Variants of a minibinder against protein-glutamate methylesterase

The target was a bacterial protein-glutamate methylesterase.

Target sequence: MSKIRVLSVDDSALMRQIMTEIINSHSDMEMVATAPDPLVARDLIKKFNPDVLTLDVEMPRMDGLDFLEKLMRLRPMPVVMSPR

Starting binder sequence: MPSLEEYKKMSLEELDKQFEEEVKAAKEAKRKLAKATAPEERASAILLMLLGAGRILQALQDRSPERVEKYYKQFRSL

Co-folded model of the target and the binder:
Amino acid sequence: MSKIRVLSVDDSALMRQIMTEIINSHSDMEMVATAPDPLVARDLIKKFNPDVLTLDVEMPRMDGLDFLEKLMRLRPMPVVMSPR
Amino acid sequence: MPSLEEYKKMSLEELDKQFEEEVKAAKEAKRKLAKATAPEERASAILLMLLGAGRILQALQDRSPERVEKYYKQFRSL
Repeated sequence: MSKIRVLSVDDSALMRQIMTEIINSHSDMEMVATAPDPLVARDLIKKFNPDVLTLDVEMPRMDGLDFLEKLMRLRPMPVVMSPR
Repeated sequence: MPSLEEYKKMSLEELDKQFEEEVKAAKEAKRKLAKATAPEERASAILLMLLGAGRILQALQDRSPERVEKYYKQFRSL
């Protein structure tokens, strides 16, 4: 069975590191890339074609929601957002 | 849940208590993870495990690296 391929977007390097370690500790999952912002994320999503995206809505401004809207219009995919 | 800036303003003792609460939330999220099969459900459970604890670790980075190490080890052992 193939692994669930995850890409995470978070502007904190510590959080990207922790998320990667946790996801990779599960044999059915792997972190294929992490991104510090939506522009980097857009390029990495095209490159890696992940199964699911995680997005931290506490990123410094509404860029996260704007990014999500544009993403879903062009490339619909499962997205998980931190609760607010 | 407090923002990162709110956590940065808390005393270290307050953060210790808050971290205990986030460990409880992480255990609950871990139970969800054990039952989840769909990609978004599994990713959601992991995000819930990390959200509060991760913000506390970020708030502690510049204040107490030893607490960061201690709490990260505790969290990873869940």

All structures, and whether each edit strengthened or weakened binding, were computational predictions that no measurement confirmed.

The first mutant combined the binder edits p.Leu47Met and p.Phe75Leu and was superior to the starting design by the score. In helix 3, Leu47 had rested against target Met19 and Val80. The longer, flexible methionine left Met19, kept Val80 and reached target Thr54, Met81 and Ser82. In helix 4, Phe75 had contacted target Ile22, whereas Leu75 met target Ile18. The wider reach of Met47 may have helped, but neither edit was tested alone. Both were carried forward in the running best.

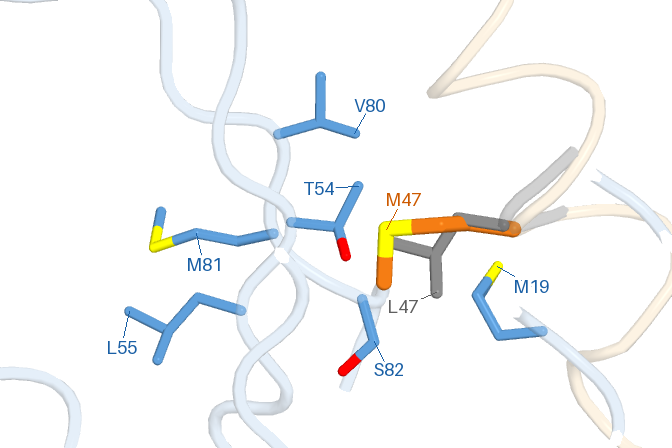
The p.Leu47Met edit, with the old side chain in gray, the new one in orange, and target residues including Met19, Thr54, Val80, Met81 and Ser82 in blue. Dashes in these pictures mark polar contacts in a single prediction; the text counts only contacts that most of the models share.

The p.Glu40Asp mutant was level with the running best by the score. Glu40 in binder helix 3 only grazed target Val52 and Val80, and aspartate was similarly marginal beside those residues and Pro78. Shortening an acidic side chain with so little contact apparently mattered little, and the edit was not kept.

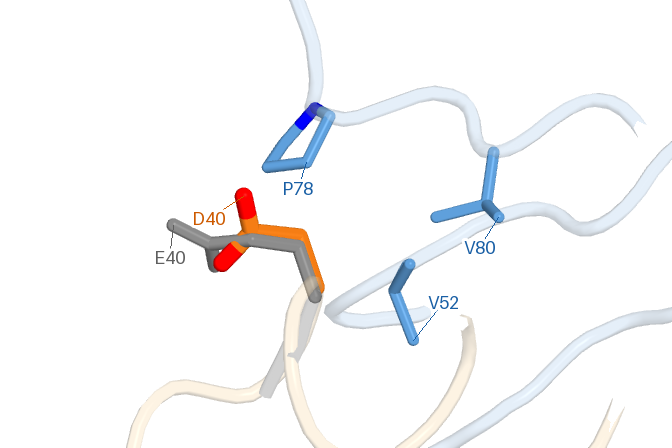
The p.Glu40Asp edit beside target Val52, Pro78 and Val80.

The p.Leu33Ser edit gave a predicted loss of binding. Leu33 in binder helix 2 had lain against target His26, while the small, polar serine made no stable target contact. Binder Ile46 picked up His26, but binder Leu75 lost target Ile18. The leucine probably provided useful nonpolar cover for the histidine ring, and it was retained.

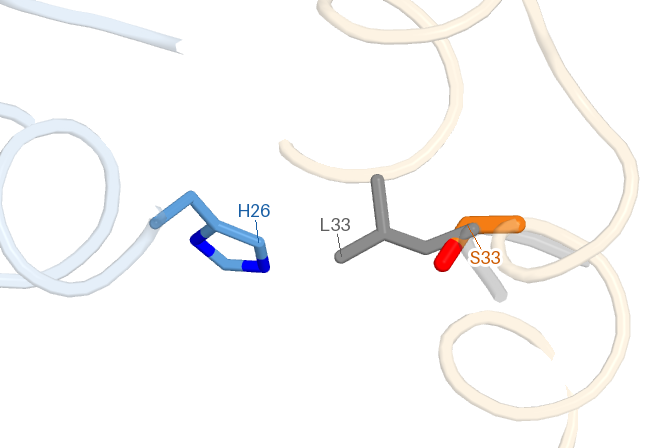
The p.Leu33Ser edit beside target His26.

With p.Arg42Ala, the design was far inferior to the running best by the score. Arg42 in binder helix 3 had formed a salt bridge with target Asp28 and lain along Asp28 and Met29. Alanine offers neither the charge nor the reach for these interactions. The mutant could not be placed reliably on the target, so its contacts were unknown, and it was discarded.

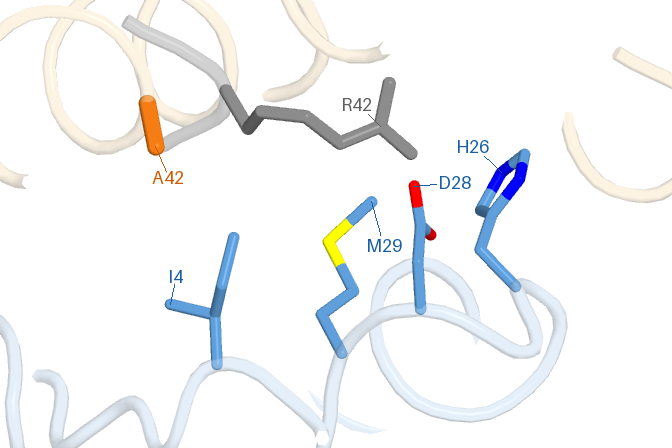
The p.Arg42Ala edit with target Ile4, His26, Asp28 and Met29.

The p.Leu50Val mutant produced a large predicted gain. Leu50 in binder helix 3 had contacted a hydrophobic helical surface formed by target Met15, Ile18, Met19 and Ile22, and valine kept all but Met15. Elsewhere, binder Pro39 gained target Val52, binder Ile46 gained target Met19, and binder Arg55 formed a salt bridge with target Asp56. Binder Met47 lost target Val80 and Met81, and binder Leu57 lost target Leu14. The smaller, still nonpolar side chain may have let the helix settle more comfortably along the target. This mutant became the running best.

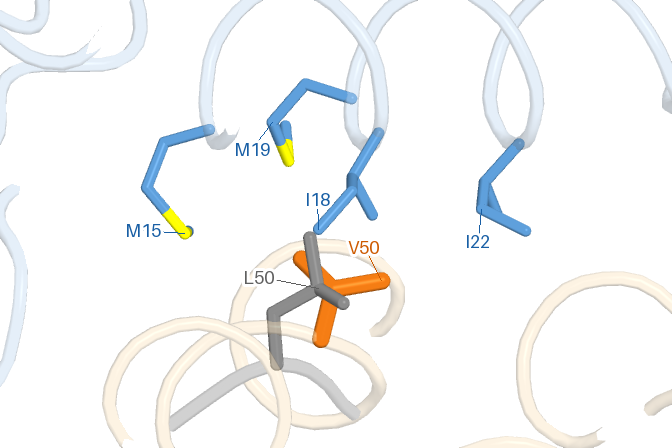
The p.Leu50Val edit among target Met15, Ile18, Met19 and Ile22.

For p.Arg42Ser, the result was a large predicted loss. Binder Arg42 had contacted target Ile4, Asp28 and Met29, whereas serine merely brushed Ile4 and could not replace the salt bridge to Asp28. Binder Pro39 also lost target Ile4. As with alanine, a short, uncharged side chain seemed unable to anchor this end of helix 3, and the running best was unchanged.

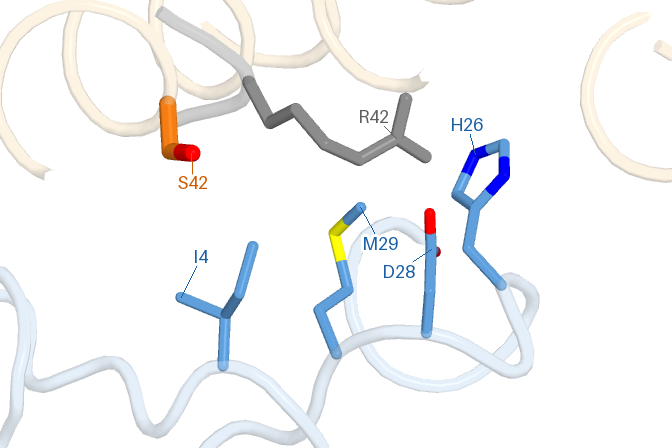
The p.Arg42Ser edit with target Ile4, His26, Asp28 and Met29.

The mutant pairing p.Met47Phe with p.Leu75Tyr was inferior by the score. Binder Met47 had contacted target Thr54 and Ser82, and phenylalanine added target Met19, Leu55, Asp56, Val80 and Met81. Binder Tyr75 gave up the leucine's contact with target Ile18 and only skimmed target Ile22. Crowding by Phe47 or poorer packing by Tyr75 could have been responsible, but the pair did not separate these possibilities. Neither edit was kept.

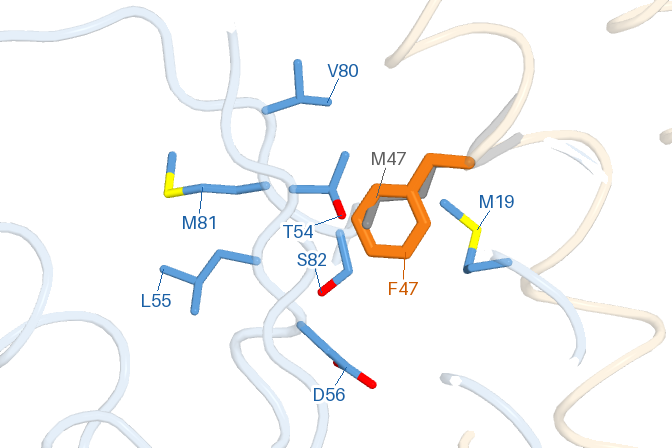
The p.Met47Phe edit with target Met19, Thr54, Leu55, Asp56, Val80, Met81 and Ser82.

The p.Arg76Lys edit left predicted binding essentially unchanged. Arg76 in binder helix 4 had both packed against target Glu21 and formed a salt bridge with it. Lysine lost the packing but preserved the charge pair, which apparently sufficed. Arginine remained in the running best.

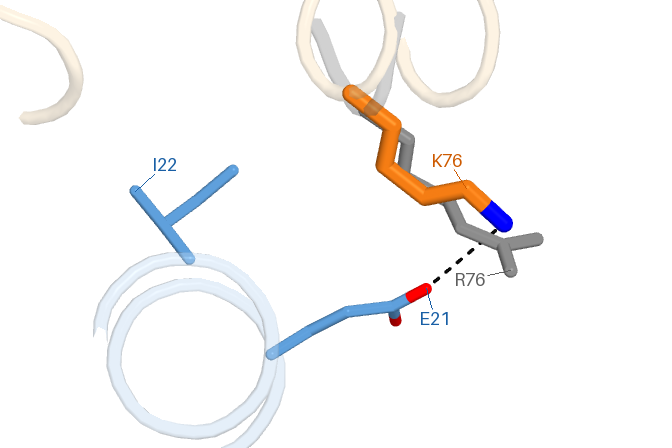
The p.Arg76Lys edit beside target Glu21 and Ile22.

With p.Glu40Gln, there was neither a predicted gain nor a loss. Binder Glu40 had hardly engaged the target, while glutamine leaned on target Pro78 and hydrogen-bonded to the backbone of target Val79. Binder Pro39 meanwhile lost target Val52. The new peripheral contacts brought no net benefit, and the edit was set aside.

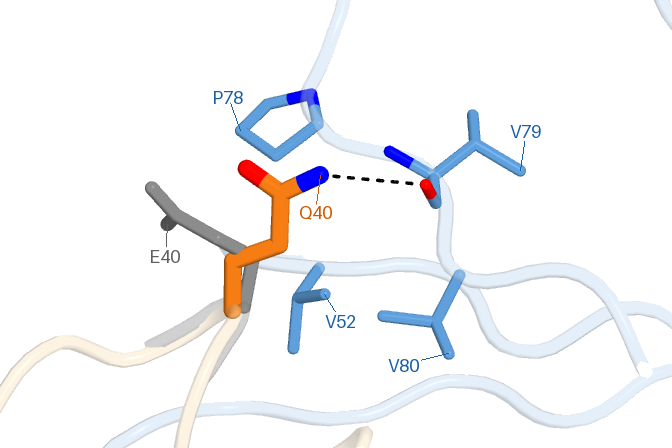
The p.Glu40Gln edit with target Val52, Pro78, Val79 and Val80.

Together, p.Ile46Met and p.Gln61Tyr, both in helix 3, made a mutant far inferior by the score. Binder Ile46 had sat among target Met19, Ile22, Ile23 and Met29, and methionine exchanged the Met19 contact for one with target His26. Binder Gln61 had touched target Leu14, whereas tyrosine found no lasting partner. The branched isoleucine may have fitted its hydrophobic site better, but either edit could have caused the decline. Both were dropped.

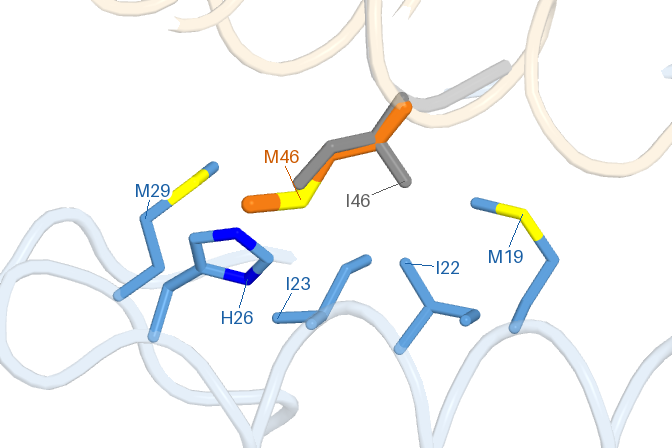
The p.Ile46Met edit among target Met19, Ile22, Ile23, His26 and Met29.

Combining p.Leu57Pro and p.Arg76His led to a large predicted loss. Binder Leu57 had lightly touched target Leu14 and Ile18, and proline kept only the faint Leu14 contact. Binder His76 still lay against target Glu21, with a hydrogen bond replacing the salt bridge. Proline lacks the backbone amide hydrogen that a helix uses and may have distorted helix 3, consistent with neighboring binder Gln58 losing its hydrogen bond to target Ser12 and its contact with target Met15. The edits were not tested separately, and neither was carried forward.

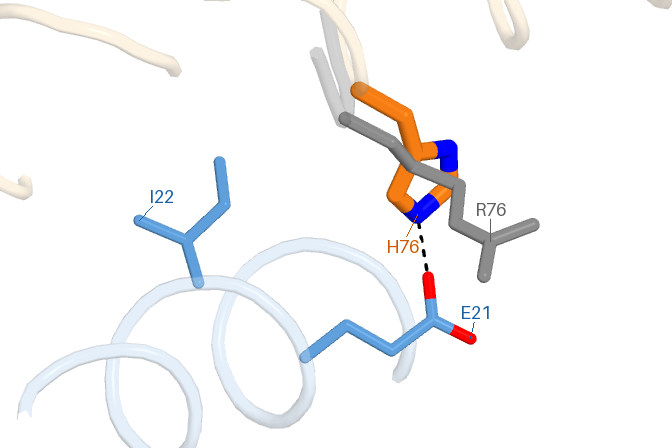
The p.Arg76His edit beside target Glu21 and Ile22.

The p.Gln58Lys mutant was inferior to the running best by the score. Like Gln58 in binder helix 3, lysine contacted target Ser12 and Met15, but it lacked the hydrogen bond to Ser12. Nearby, binder Arg55 lost its salt bridge to target Asp56 and gained a hydrogen bond to the backbone of target Pro83. A neutral amide seemed to suit this partly nonpolar site better than a positive charge, and glutamine was retained.

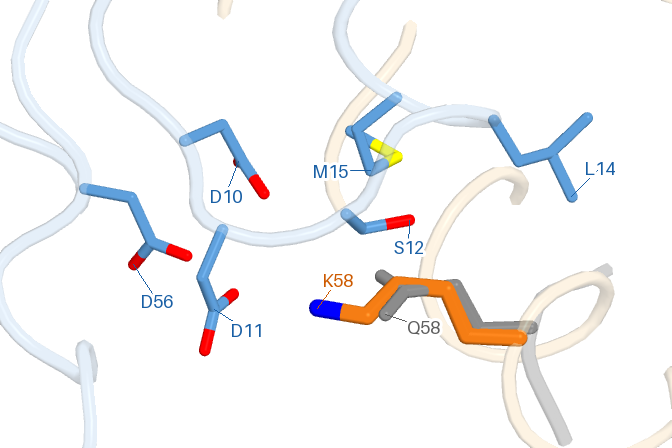
The p.Gln58Lys edit with target residues including Ser12, Leu14, Met15 and Asp56.

The p.Arg42Asp edit caused a large predicted loss. It replaced the binder arginine that paired with target Asp28 and contacted target Ile4 and Met29 with a short acid, which would be expected to repel Asp28. No dependable bound arrangement emerged, and the edit was rejected. Because alanine and serine also fared poorly, removal of the arginine's interactions was a plausible explanation even without repulsion.

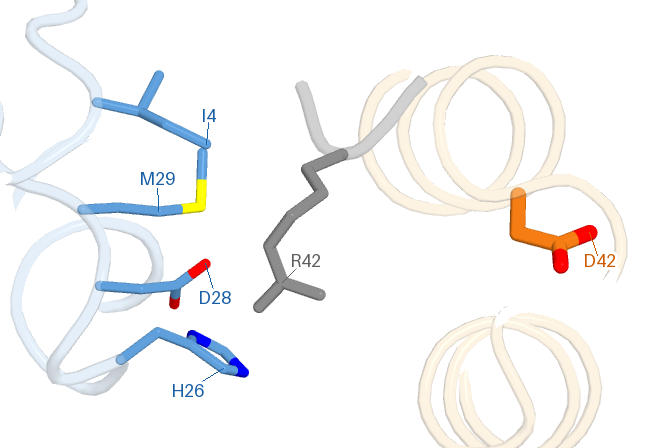
The p.Arg42Asp mutant laid onto the earlier design's pose, with target Ile4, His26, Asp28 and Met29.

The p.Leu51Tyr mutant was superior by the score. Leu51 in binder helix 3 had contacted target loop residues Ser82 and Pro83. Tyrosine kept both, extended to target Met15, Met19 and Asp56, and hydrogen-bonded to target Asp10. Binder Met47 regained target Val80 and Met81, and binder Leu48 met target Pro83, although binder Ser44 lost target Val80. The ring probably filled space beside the target methionines while presenting its hydroxyl to an acidic partner. This mutant became the running best.

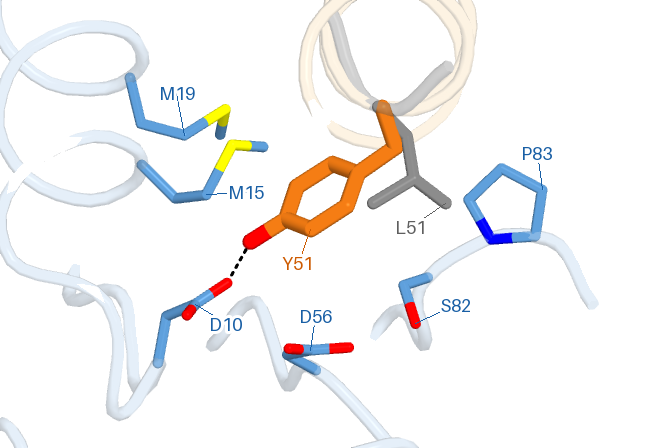
The p.Leu51Tyr edit with target Asp10, Met15, Met19, Asp56, Ser82 and Pro83.

For p.Ala43Thr, predicted binding was about the same as in the running best. Ala43 in binder helix 3 had faced target Val52, and threonine added target Val80, while binder Glu40 gained target Pro78. These target strands appeared to accommodate a slightly larger residue without rewarding it, and alanine stayed.

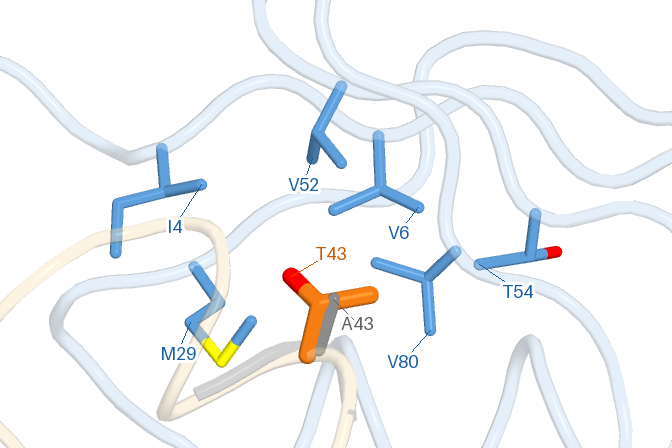
The p.Ala43Thr edit with target residues including Ile4, Val52, Thr54 and Val80.

The mutant carrying p.Met1Ala and p.Leu48Lys was comparable to the running best by the score. Met1, in the binder's terminal loop, had scarcely reached target Pro83 and Arg84, and alanine only grazed Arg84. In binder helix 3, Lys48 reduced the leucine's packing against target Pro83 to a glancing contact. Both positions seemed peripheral, and neither edit was adopted.

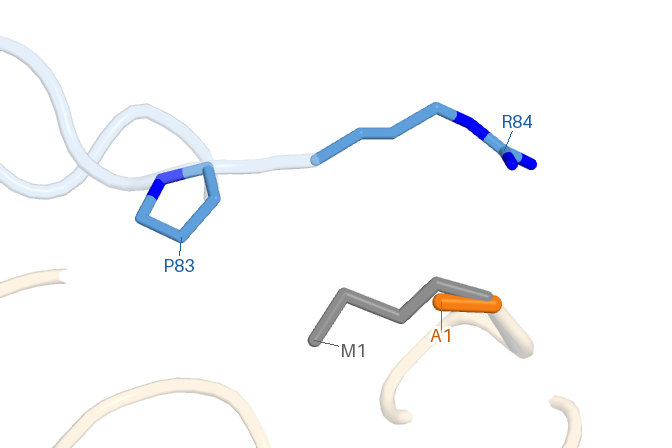
The p.Met1Ala edit beside target Pro83 and Arg84.

The p.Arg55Ala edit made no appreciable difference to predicted binding. Arg55 in binder helix 3 had formed salt bridges with target Asp56 and Glu58 and a hydrogen bond with target Ser82, whereas alanine held no persistent target contact. The contacts did not explain why this removal was tolerated. The running best kept its arginine.

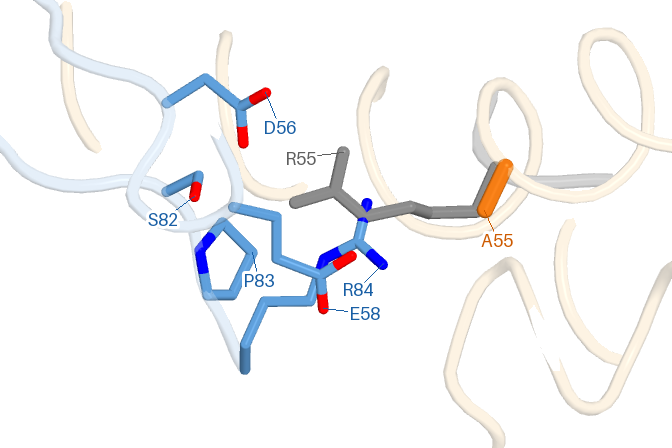
The p.Arg55Ala edit with target Asp56, Glu58, Ser82, Pro83 and Arg84.

The best design overall carried p.Leu47Met, p.Leu50Val, p.Leu51Tyr and p.Phe75Leu. It was far superior to the starting design by the score, and its interface was predicted with confidence.

Final binder sequence: MPSLEEYKKMSLEELDKQFEEEVKAAKEAKRKLAKATAPEERASAIMLMVYGAGRILQALQDRSPERVEKYYKQLRSL

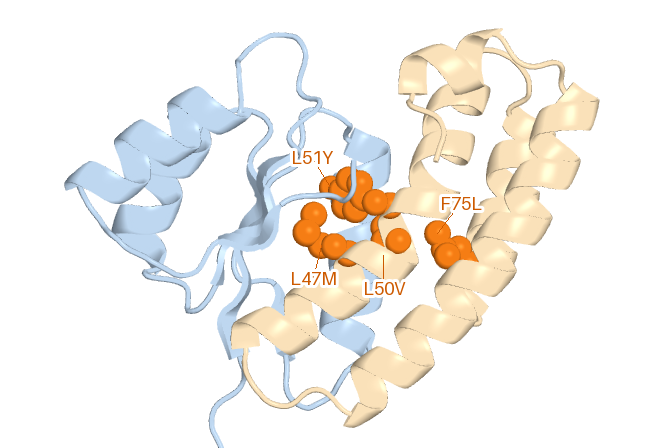
The whole final complex, with the target in pale blue, the binder in pale orange, and side chains that differ from the start as orange spheres.

The predictions favored an interface carried by binder helix 3, with a charged anchor and a closely fitted hydrophobic center. The clearest preferences were for arginine at binder position 42 to pair with target Asp28, compact valine at position 50 against target Ile18, Met19 and Ile22, and tyrosine at position 51 to cover target Met15 and Met19 and hydrogen-bond to Asp10. Binder Leu33 against target His26 and neutral binder Gln58 beside target Ser12 and Met15 were also favored. Support for the nonpolar binder residues Ile46, Met47 and Leu75 came only from paired edits.

The predictions disfavored short or acidic residues at binder position 42, serine at 33 and lysine at 58. They also disfavored the binder combinations of Phe47 with Tyr75, Met46 with Tyr61, and a mid-helix Pro57 with His76. Binder positions 1, 40, 43, 48 and 55 tolerated the replacements tried, as did position 76 with lysine. Modelled contacts alone were therefore an incomplete guide: binder Arg42 and Arg55 both formed salt bridges, yet predicted binding fell only when Arg42 was replaced.